The starting design was a 65-residue minibinder with three helices, set against a bacterial HTH gntR-type domain-containing protein.

Here is the target: MIKFLLDYSSGVPVYRQIIDQIIFGIASGQLKLGEQLPTVRALAVELKVNLNTVSKAYKELEIKNILETQQGTGTFINKTENVMPEREREDKLKEICIQFSSVAFSYGFSLDEVIKELKNIETSKK

And here is the binder as it began: SKLSQSEFIRILMKVAETRPAEEVRRTFFALFDIYKEQYGDVDDDLVRFFESLLRYLLMQVRARQ

A model of the two together, with the target as the first chain:
Amino acid sequence: MIKFLLDYSSGVPVYRQIIDQIIFGIASGQLKLGEQLPTVRALAVELKVNLNTVSKAYKELEIKNILETQQGTGTFINKTENVMPEREREDKLKEICIQFSSVAFSYGFSLDEVIKELKNIETSKK
Amino acid sequence: SKLSQSEFIRILMKVAETRPAEEVRRTFFALFDIYKEQYGDVDDDLVRFFESLLRYLLMQVRARQ
Repeated sequence: MIKFLLDYSSGVPVYRQIIDQIIFGIASGQLKLGEQLPTVRALAVELKVNLNTVSKAYKELEIKNILETQQGTGTFINKTENVMPEREREDKLKEICIQFSSVAFSYGFSLDEVIKELKNIETSKK
Repeated sequence: SKLSQSEFIRILMKVAETRPAEEVRRTFFALFDIYKEQYGDVDDDLVRFFESLLRYLLMQVRARQ
């Protein structure tokens, strides 16, 4: 488990600091896959910040699939790879292409057929 | 072989555990220069992220003393 340290003088929004520090913990190995975080309420009490501030941080990380909330159980580390800001765009593209290609391959299309069709779509787009 | 983002963070956090703030800053800039050399220009979001790391660790050093 990590220790949060908030800087009120930096001008950086508190919810952003919470996000960054969770990512530091994941990247350093201090937060492990499947590890449970404090509840939104518990963390807000600990840090003496508004509940909505912690909720916003957790929701942003849930949207990115870094956190997962299971109703009645808690909020957990769901993803430890590719959590950094760098390469987020490239990683998202990679994930899209893997998923898309996997579906095409399941129908028996070859990689060359997929590439050819993508190029056809590109030239007709505009 | 290449300095990864995770290694950058782990090395700097290790230094921040026991070393004074000036050494943490010096290590940060040395690692940041190495990182930029390996990957070319670093976008603004990643610069902000690494600066957030430095700020966090300097607060940890202050809290230790």

The binder's third helix made most of the contacts. Its Phe49, Phe49's near neighbour Leu53, and Tyr56 gathered around target Phe24, while Tyr56, Met59 and Gln60 covered target Leu5. Beside these mostly nonpolar contacts, binder Arg48 and Ser52 engaged target Asp20, and binder Arg55 paired with target Asp7. The first helix reached toward target Ser28 and Met84.

Every structure, gain and loss that follows was computed rather than measured. Each step was compared with the parent sequence, meaning the best design up to that point.

## Step 1: positions 39, 53 and 55

In this model, p.Tyr39Arg/p.Leu53Met/p.Arg55Lys appeared to leave the binder worse at binding the target. In the parent sequence, Leu53 had rested on target Phe24, Arg55 had formed a salt bridge with target Asp7, and Tyr39 had only grazed the target. The variant could not be placed reliably, so its contacts offered no explanation, and the starting design stayed.

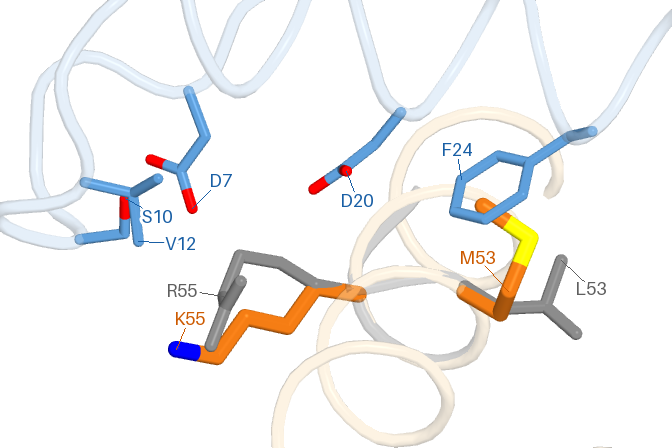
Binder p.Arg55Lys/p.Leu53Met overlaid on the parent pose, with old side chains gray, new ones orange, and target residues, including Asp7 and Phe24, blue. In every panel, a dashed line is a polar contact in that particular model; the description keeps to bonds found in a majority of the models.

## Step 2: positions 6, 53 and 60

After p.Ser6Lys/p.Leu53Phe/p.Gln60Phe, the predicted affinity was higher. Binder Ser6 had hardly reached the target, but the longer, positive lysine lay against target Ala27, hydrogen-bonded to the Thr80 backbone and paired with Glu81. Binder Phe53 and Phe60 kept the old partners, target Phe24 and Leu5 respectively, perhaps burying more nonpolar surface. Binder Tyr39 and Leu46 also settled against target Arg87. All three substitutions were carried forward, with their separate contributions unknown.

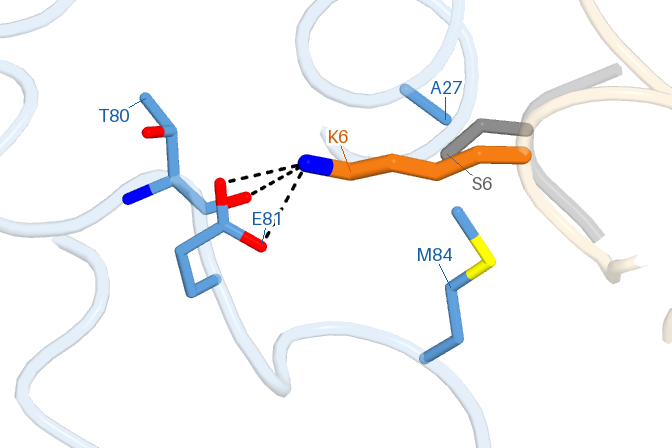
Binder p.Ser6Lys beside target Ala27, Thr80, Glu81 and Met84.

## Step 3: positions 5, 6 and 52

The combination p.Gln5Met/p.Lys6Ser/p.Ser52Asn appeared to impair predicted binding severely and was dropped. Binder Gln5 had touched target Met84 and Glu88, Lys6 had paired with target Glu81, and Ser52 had hydrogen-bonded to target Asp20. No dependable pose emerged. Shortening the lysine or disturbing the serine's bond could have mattered, but neither was tested alone.

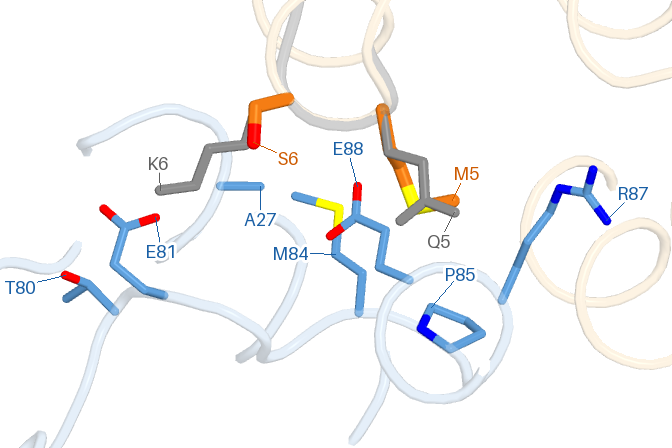
Binder p.Lys6Ser/p.Gln5Met overlaid on the parent pose, near target Ala27, Glu81, Met84 and Glu88.

## Step 4: positions 5, 9 and 49

For p.Gln5Phe/p.Ile9Trp/p.Phe49Thr, the computed binding result was a large loss relative to the parent sequence, which stayed. Binder Ile9 had fitted against target Ala27 and Ser28, and Phe49 against target Ile23, Phe24 and Pro85. The variant's placement was uncertain. Bulky rings may have crowded the first helix's contact surface, while threonine offered much less to a hydrophobic patch.

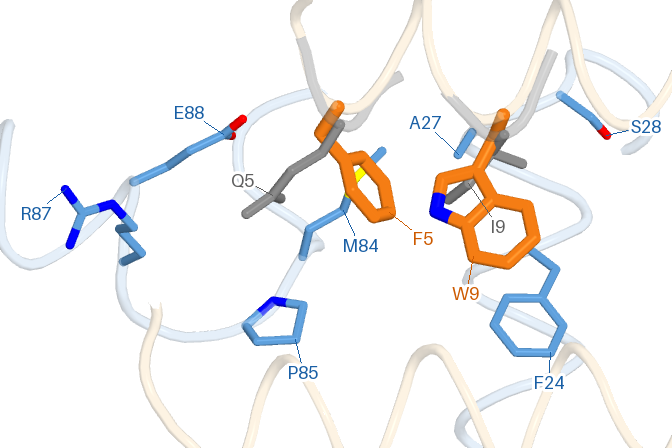
Binder p.Gln5Phe/p.Ile9Trp superimposed on the parent pose, near target Phe24, Ala27, Ser28 and Met84.

## Step 5: positions 10, 52 and 60

The prediction for p.Arg10Asn/p.Ser52Thr/p.Phe60Ile was that it made the design bind far worse. Binder Arg10 had hydrogen-bonded to the backbone of target Ala27, Ser52 had bonded to target Asp20, and Phe60 had covered target Leu5. Asparagine has less reach than arginine, and threonine crowds its hydroxyl with a methyl group, but without a trustworthy pose these remained only possible causes. None was kept.

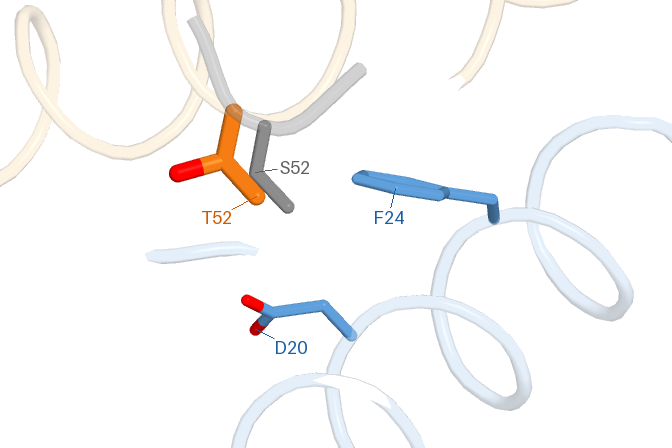
Binder p.Ser52Thr beside target Asp20 and Phe24.

## Step 6: positions 10, 39 and 59

In this model, p.Arg10Met/p.Tyr39Gln/p.Met59Asn appeared to leave the binder much worse at binding, and it was set aside. Binder Tyr39 had leaned on target Arg87, and Met59 on target Leu5 and Asp7. The new contacts could not be established. Chemically, methionine could not replace arginine's side-chain bond to the target Ala27 backbone, and asparagine was probably a poorer cover for a leucine.

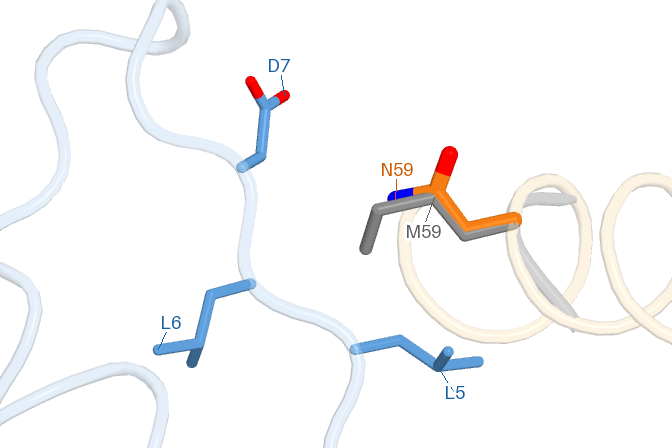
Binder p.Met59Asn overlaid on the parent pose, with target Leu5, Leu6 and Asp7.

## Step 7: positions 48, 53 and 59

After p.Arg48His/p.Phe53Leu/p.Met59Gln, the expected affinity was far lower, and the parent sequence remained. Binder Arg48 had sat near the like charge of target Arg16, but had also formed a salt bridge with target Asp20. Mostly neutral histidine would give up the attraction along with the repulsion. The other substitutions offered less hydrophobic surface to target Phe24 and Leu5, although no reliable structure showed which change mattered.

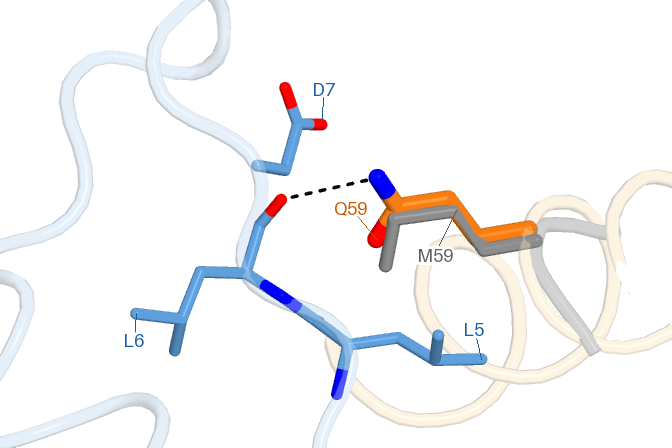
Binder p.Met59Gln beside target Leu5, Leu6 and Asp7.

## Step 8: positions 5 and 44

The pair p.Gln5Met/p.Asp44Glu appeared to improve predicted binding. Binder Gln5 had touched target Met84 and Glu88, whereas methionine lay against target Met84 and Pro85, plausibly a better nonpolar match. Binder position 44 made no lasting contact in either form, though an indirect contribution was possible. The gain came even as binder Lys6 lost its salt bridge to target Glu81. Both substitutions entered the parent sequence.

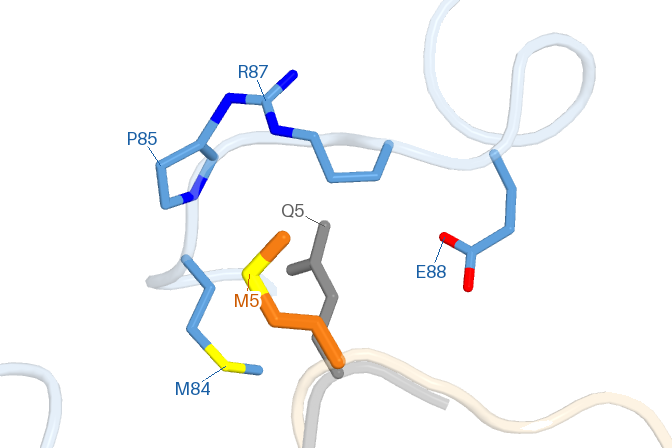
Binder p.Gln5Met with target Met84, Pro85, Arg87 and Glu88.

## Step 9: positions 6, 46 and 59

For p.Lys6Ser/p.Leu46Asp/p.Met59Arg, modelled binding showed a large loss against the parent sequence. Binder Asp46 gained a salt bridge to target Arg87, and Arg59 gained one to target Asp7. But binder positions 46 and 49 no longer rested on target Pro85, position 59 left target Leu6, and Ser6 only brushed target Ala27. The new charge pairs apparently did not repay the lost packing, and the variant was discarded.

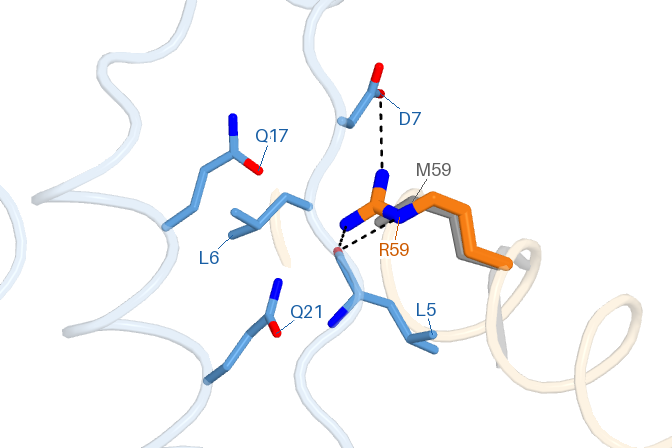
Binder p.Met59Arg among target Leu5, Leu6, Asp7, Gln17 and Gln21.

## Step 10: positions 39, 46 and 59

According to the prediction, p.Tyr39Asn/p.Leu46Asp/p.Met59Arg made the design bind worse, so it was not kept. Binder Asn39 lost the tyrosine's contact with target Glu88, and Asp46 scarcely met target Pro85. Binder Arg59 hydrogen-bonded to the target Leu6 backbone, while Arg55 lost its salt bridge to target Asp7. The overlap with the previous step suggested that charge was unwelcome at binder position 46, 59 or both.

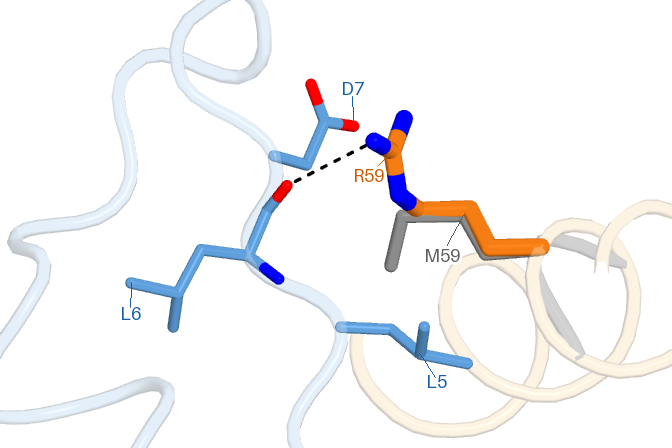
Binder p.Met59Arg alongside target Leu5, Leu6 and Asp7.

## Step 11: positions 55, 60 and 63

In this model, p.Arg55Ile/p.Phe60Leu/p.Ala63Glu appeared to leave the binder better at binding. Binder Ala63 had hardly reached the target, but glutamate formed a salt bridge with target Lys3 and lay against Leu5. Binder Leu60 also covered that leucine, while Ile55 gave up the bridge to target Asp7. Farther away, binder Lys6 regained target Glu81, and Met5 shifted from target Met84 to Val83. These gains may have outweighed the losses, and all three substitutions were carried forward.

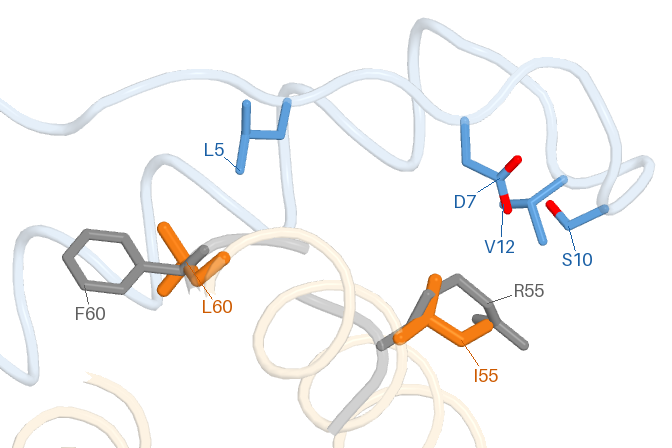
Binder p.Arg55Ile/p.Phe60Leu with target Leu5, Asp7, Ser10 and Val12.

## Step 12: positions 59 and 63

After p.Met59Tyr/p.Glu63Gly, the computed affinity was much lower, and neither substitution was retained. Binder Met59 had lain along target Leu5, Leu6 and Asp7, where a rigid ring might fit less easily. Glycine removed the charge that paired with target Lys3 and may have loosened the helix. The variant had no convincing pose to confirm either idea.

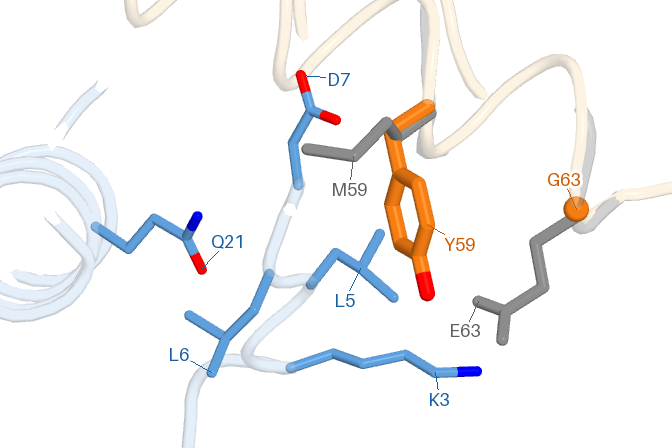
Binder p.Met59Tyr/p.Glu63Gly overlaid on the parent pose, near target Lys3, Leu5, Leu6 and Asp7.

## Step 13: positions 10, 35 and 41

The set p.Arg10Glu/p.Tyr35Gln/p.Asp41His appeared to impair modelled binding sharply and was rejected. Binder Arg10 had hydrogen-bonded to the target Ala27 backbone and Tyr35 to target Glu88, while Asp41 only skimmed target Arg87. The variant's position was unresolved. Glutamate cannot donate a hydrogen bond as arginine does, and all three replacements of Arg10 fitted a need for a long donor, though each came with other substitutions.

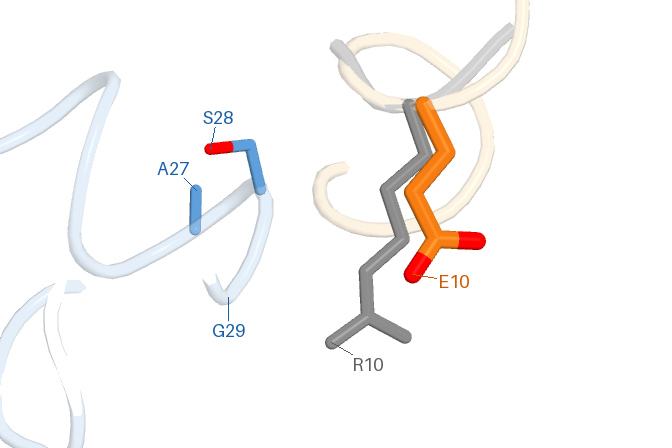
Binder p.Arg10Glu superimposed on the parent pose, beside target Ala27, Ser28 and Gly29.

## Step 14: positions 5 and 63

For p.Met5Leu/p.Glu63His, the result was a loss of predicted binding relative to the parent sequence, which stayed. The binder's new leucine kept target Pro85 and a backbone hydrogen bond with target Glu88, but lost target Val83. Binder His63 still touched target Leu5, without the salt bridge to Lys3. Either shorter reach or missing charge could have caused the decline.

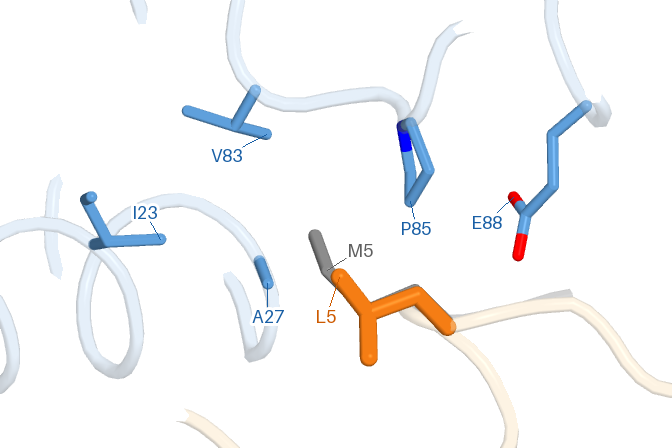
Binder p.Met5Leu among target Ile23, Ala27, Val83, Pro85 and Glu88.

## Step 15: positions 4, 53 and 56

The computed verdict on p.Ser4Tyr/p.Phe53Ile/p.Tyr56Trp was that it made the design bind far worse. Binder Ser4 had been peripheral, but Phe53 had met target Phe24, and Tyr56 had nestled among target Ile2, Leu5, Gln21 and Phe24 while hydrogen-bonding to the Lys3 backbone. Tryptophan, larger and lacking the hydroxyl, might not suit that niche. No secure pose was found, and the variant was dropped.

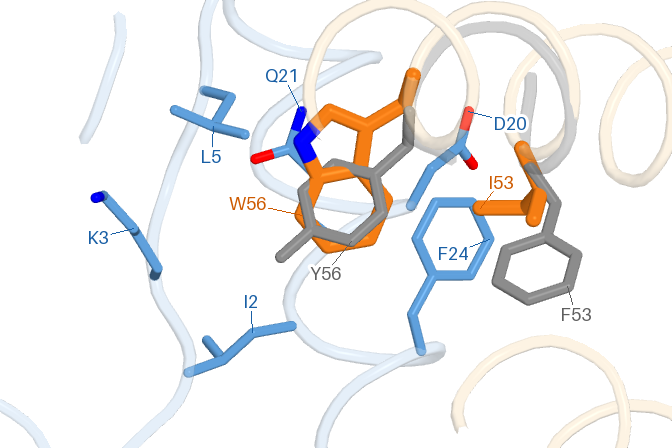
Binder p.Tyr56Trp/p.Phe53Ile overlaid on the parent pose, near target Ile2, Lys3, Leu5, Gln21 and Phe24.

## Step 16: positions 4 and 41

In this model, p.Ser4Ala/p.Asp41Phe appeared to leave the binder much worse at binding. Both positions lay in binder loops, and before and after they only grazed target Glu88 and Arg87, respectively. The contacts did not explain the loss, and the parent sequence was unchanged.

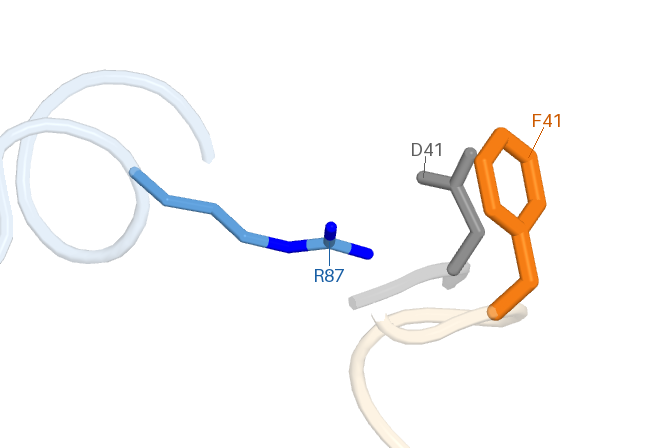
Binder p.Asp41Phe beside target Arg87.

## Step 17: positions 5, 49 and 59

After p.Met5Val/p.Phe49Ile/p.Met59Arg, the predicted affinity was far lower, and the set was discarded. Binder Val5 touched target Pro85 and Glu88 but missed Val83. Where binder Phe49 had pressed against target Asp20, Ile23 and Phe24, isoleucine made only glancing contact. Binder Arg59 gained a salt bridge to target Asp7 and a hydrogen bond to the Leu6 backbone, yet added polar bonds again seemed unable to offset lost packing.

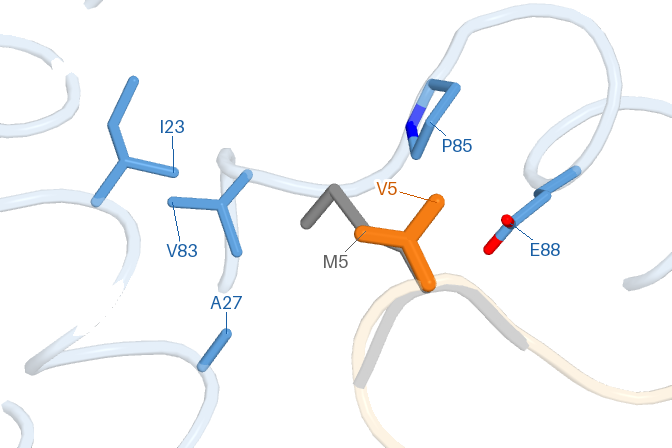
Binder p.Met5Val among target Ile23, Ala27, Val83, Pro85 and Glu88.

## Step 18: positions 2, 46 and 49

The combination p.Lys2Arg/p.Leu46Val/p.Phe49Asn appeared to impair computed binding greatly and was not adopted. Binder Lys2 had paired with target Asp91, and Leu46 had rested on target Pro85. Arginine preserved the charge, so suspicion fell more on the smaller valine and on the polar asparagine replacing the ring beside target Ile23 and Phe24. With no reliable pose, that remained an inference.

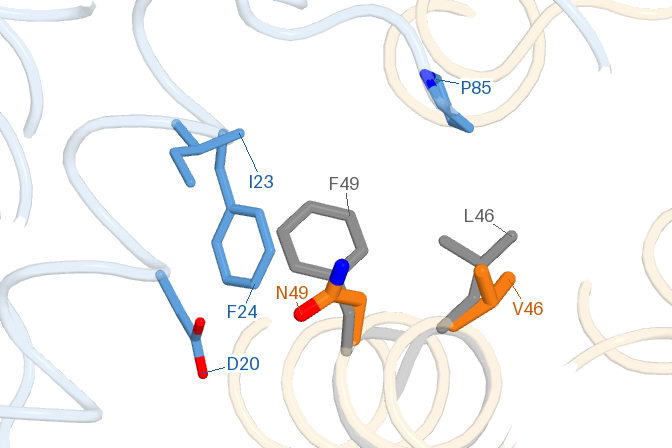
Binder p.Phe49Asn/p.Leu46Val overlaid on the parent pose, with target Asp20, Ile23, Phe24 and Pro85.

## The best design and its lessons

The best design came from step 11 and was predicted to bind far better than the start. Altogether it carried p.Gln5Met/p.Ser6Lys/p.Asp44Glu/p.Leu53Phe/p.Arg55Ile/p.Gln60Leu/p.Ala63Glu, and its interface was modelled with confidence.

Its sequence was: SKLSMKEFIRILMKVAETRPAEEVRRTFFALFDIYKEQYGDVDEDLVRFFESFLIYLLMLVRERQ

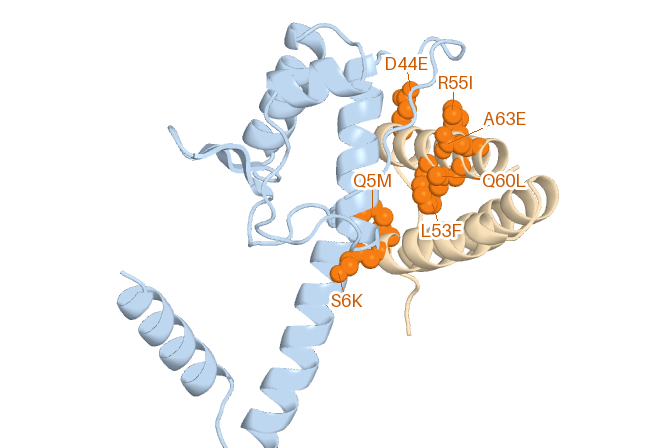
The whole final complex, with the target pale blue, the binder pale orange, and side chains that differ from the start as orange spheres.

So what did this target want? The predictions favored a hydrophobic face on the binder's third helix, with Phe49, Phe53 and Tyr56 around target Phe24, and Tyr56, Met59 and Leu60 over target Leu5. They also favored nonpolar reach toward target Pro85, supplied by binder Met5 and Leu46.

Around that core, they favored well-placed polar partners: binder Lys6 for target Glu81, Arg10 for the target Ala27 backbone, Arg48 and Ser52 for target Asp20, and Glu63 for target Lys3. Binder Tyr35 and Tyr39 covered the target's Arg87 and Glu88 region, whereas a salt bridge to target Asp7 was dispensable.

Because substitutions always came in groups, each preference remained tentative. Still, the predictions argued against removing the binder's rings at 49 and 53, enlarging Tyr56, replacing Arg10 or Met59, or taking the negative charge from position 63. Above all, they favored keeping nonpolar packing at binder positions 46, 49 and 59 over trading it for new salt bridges.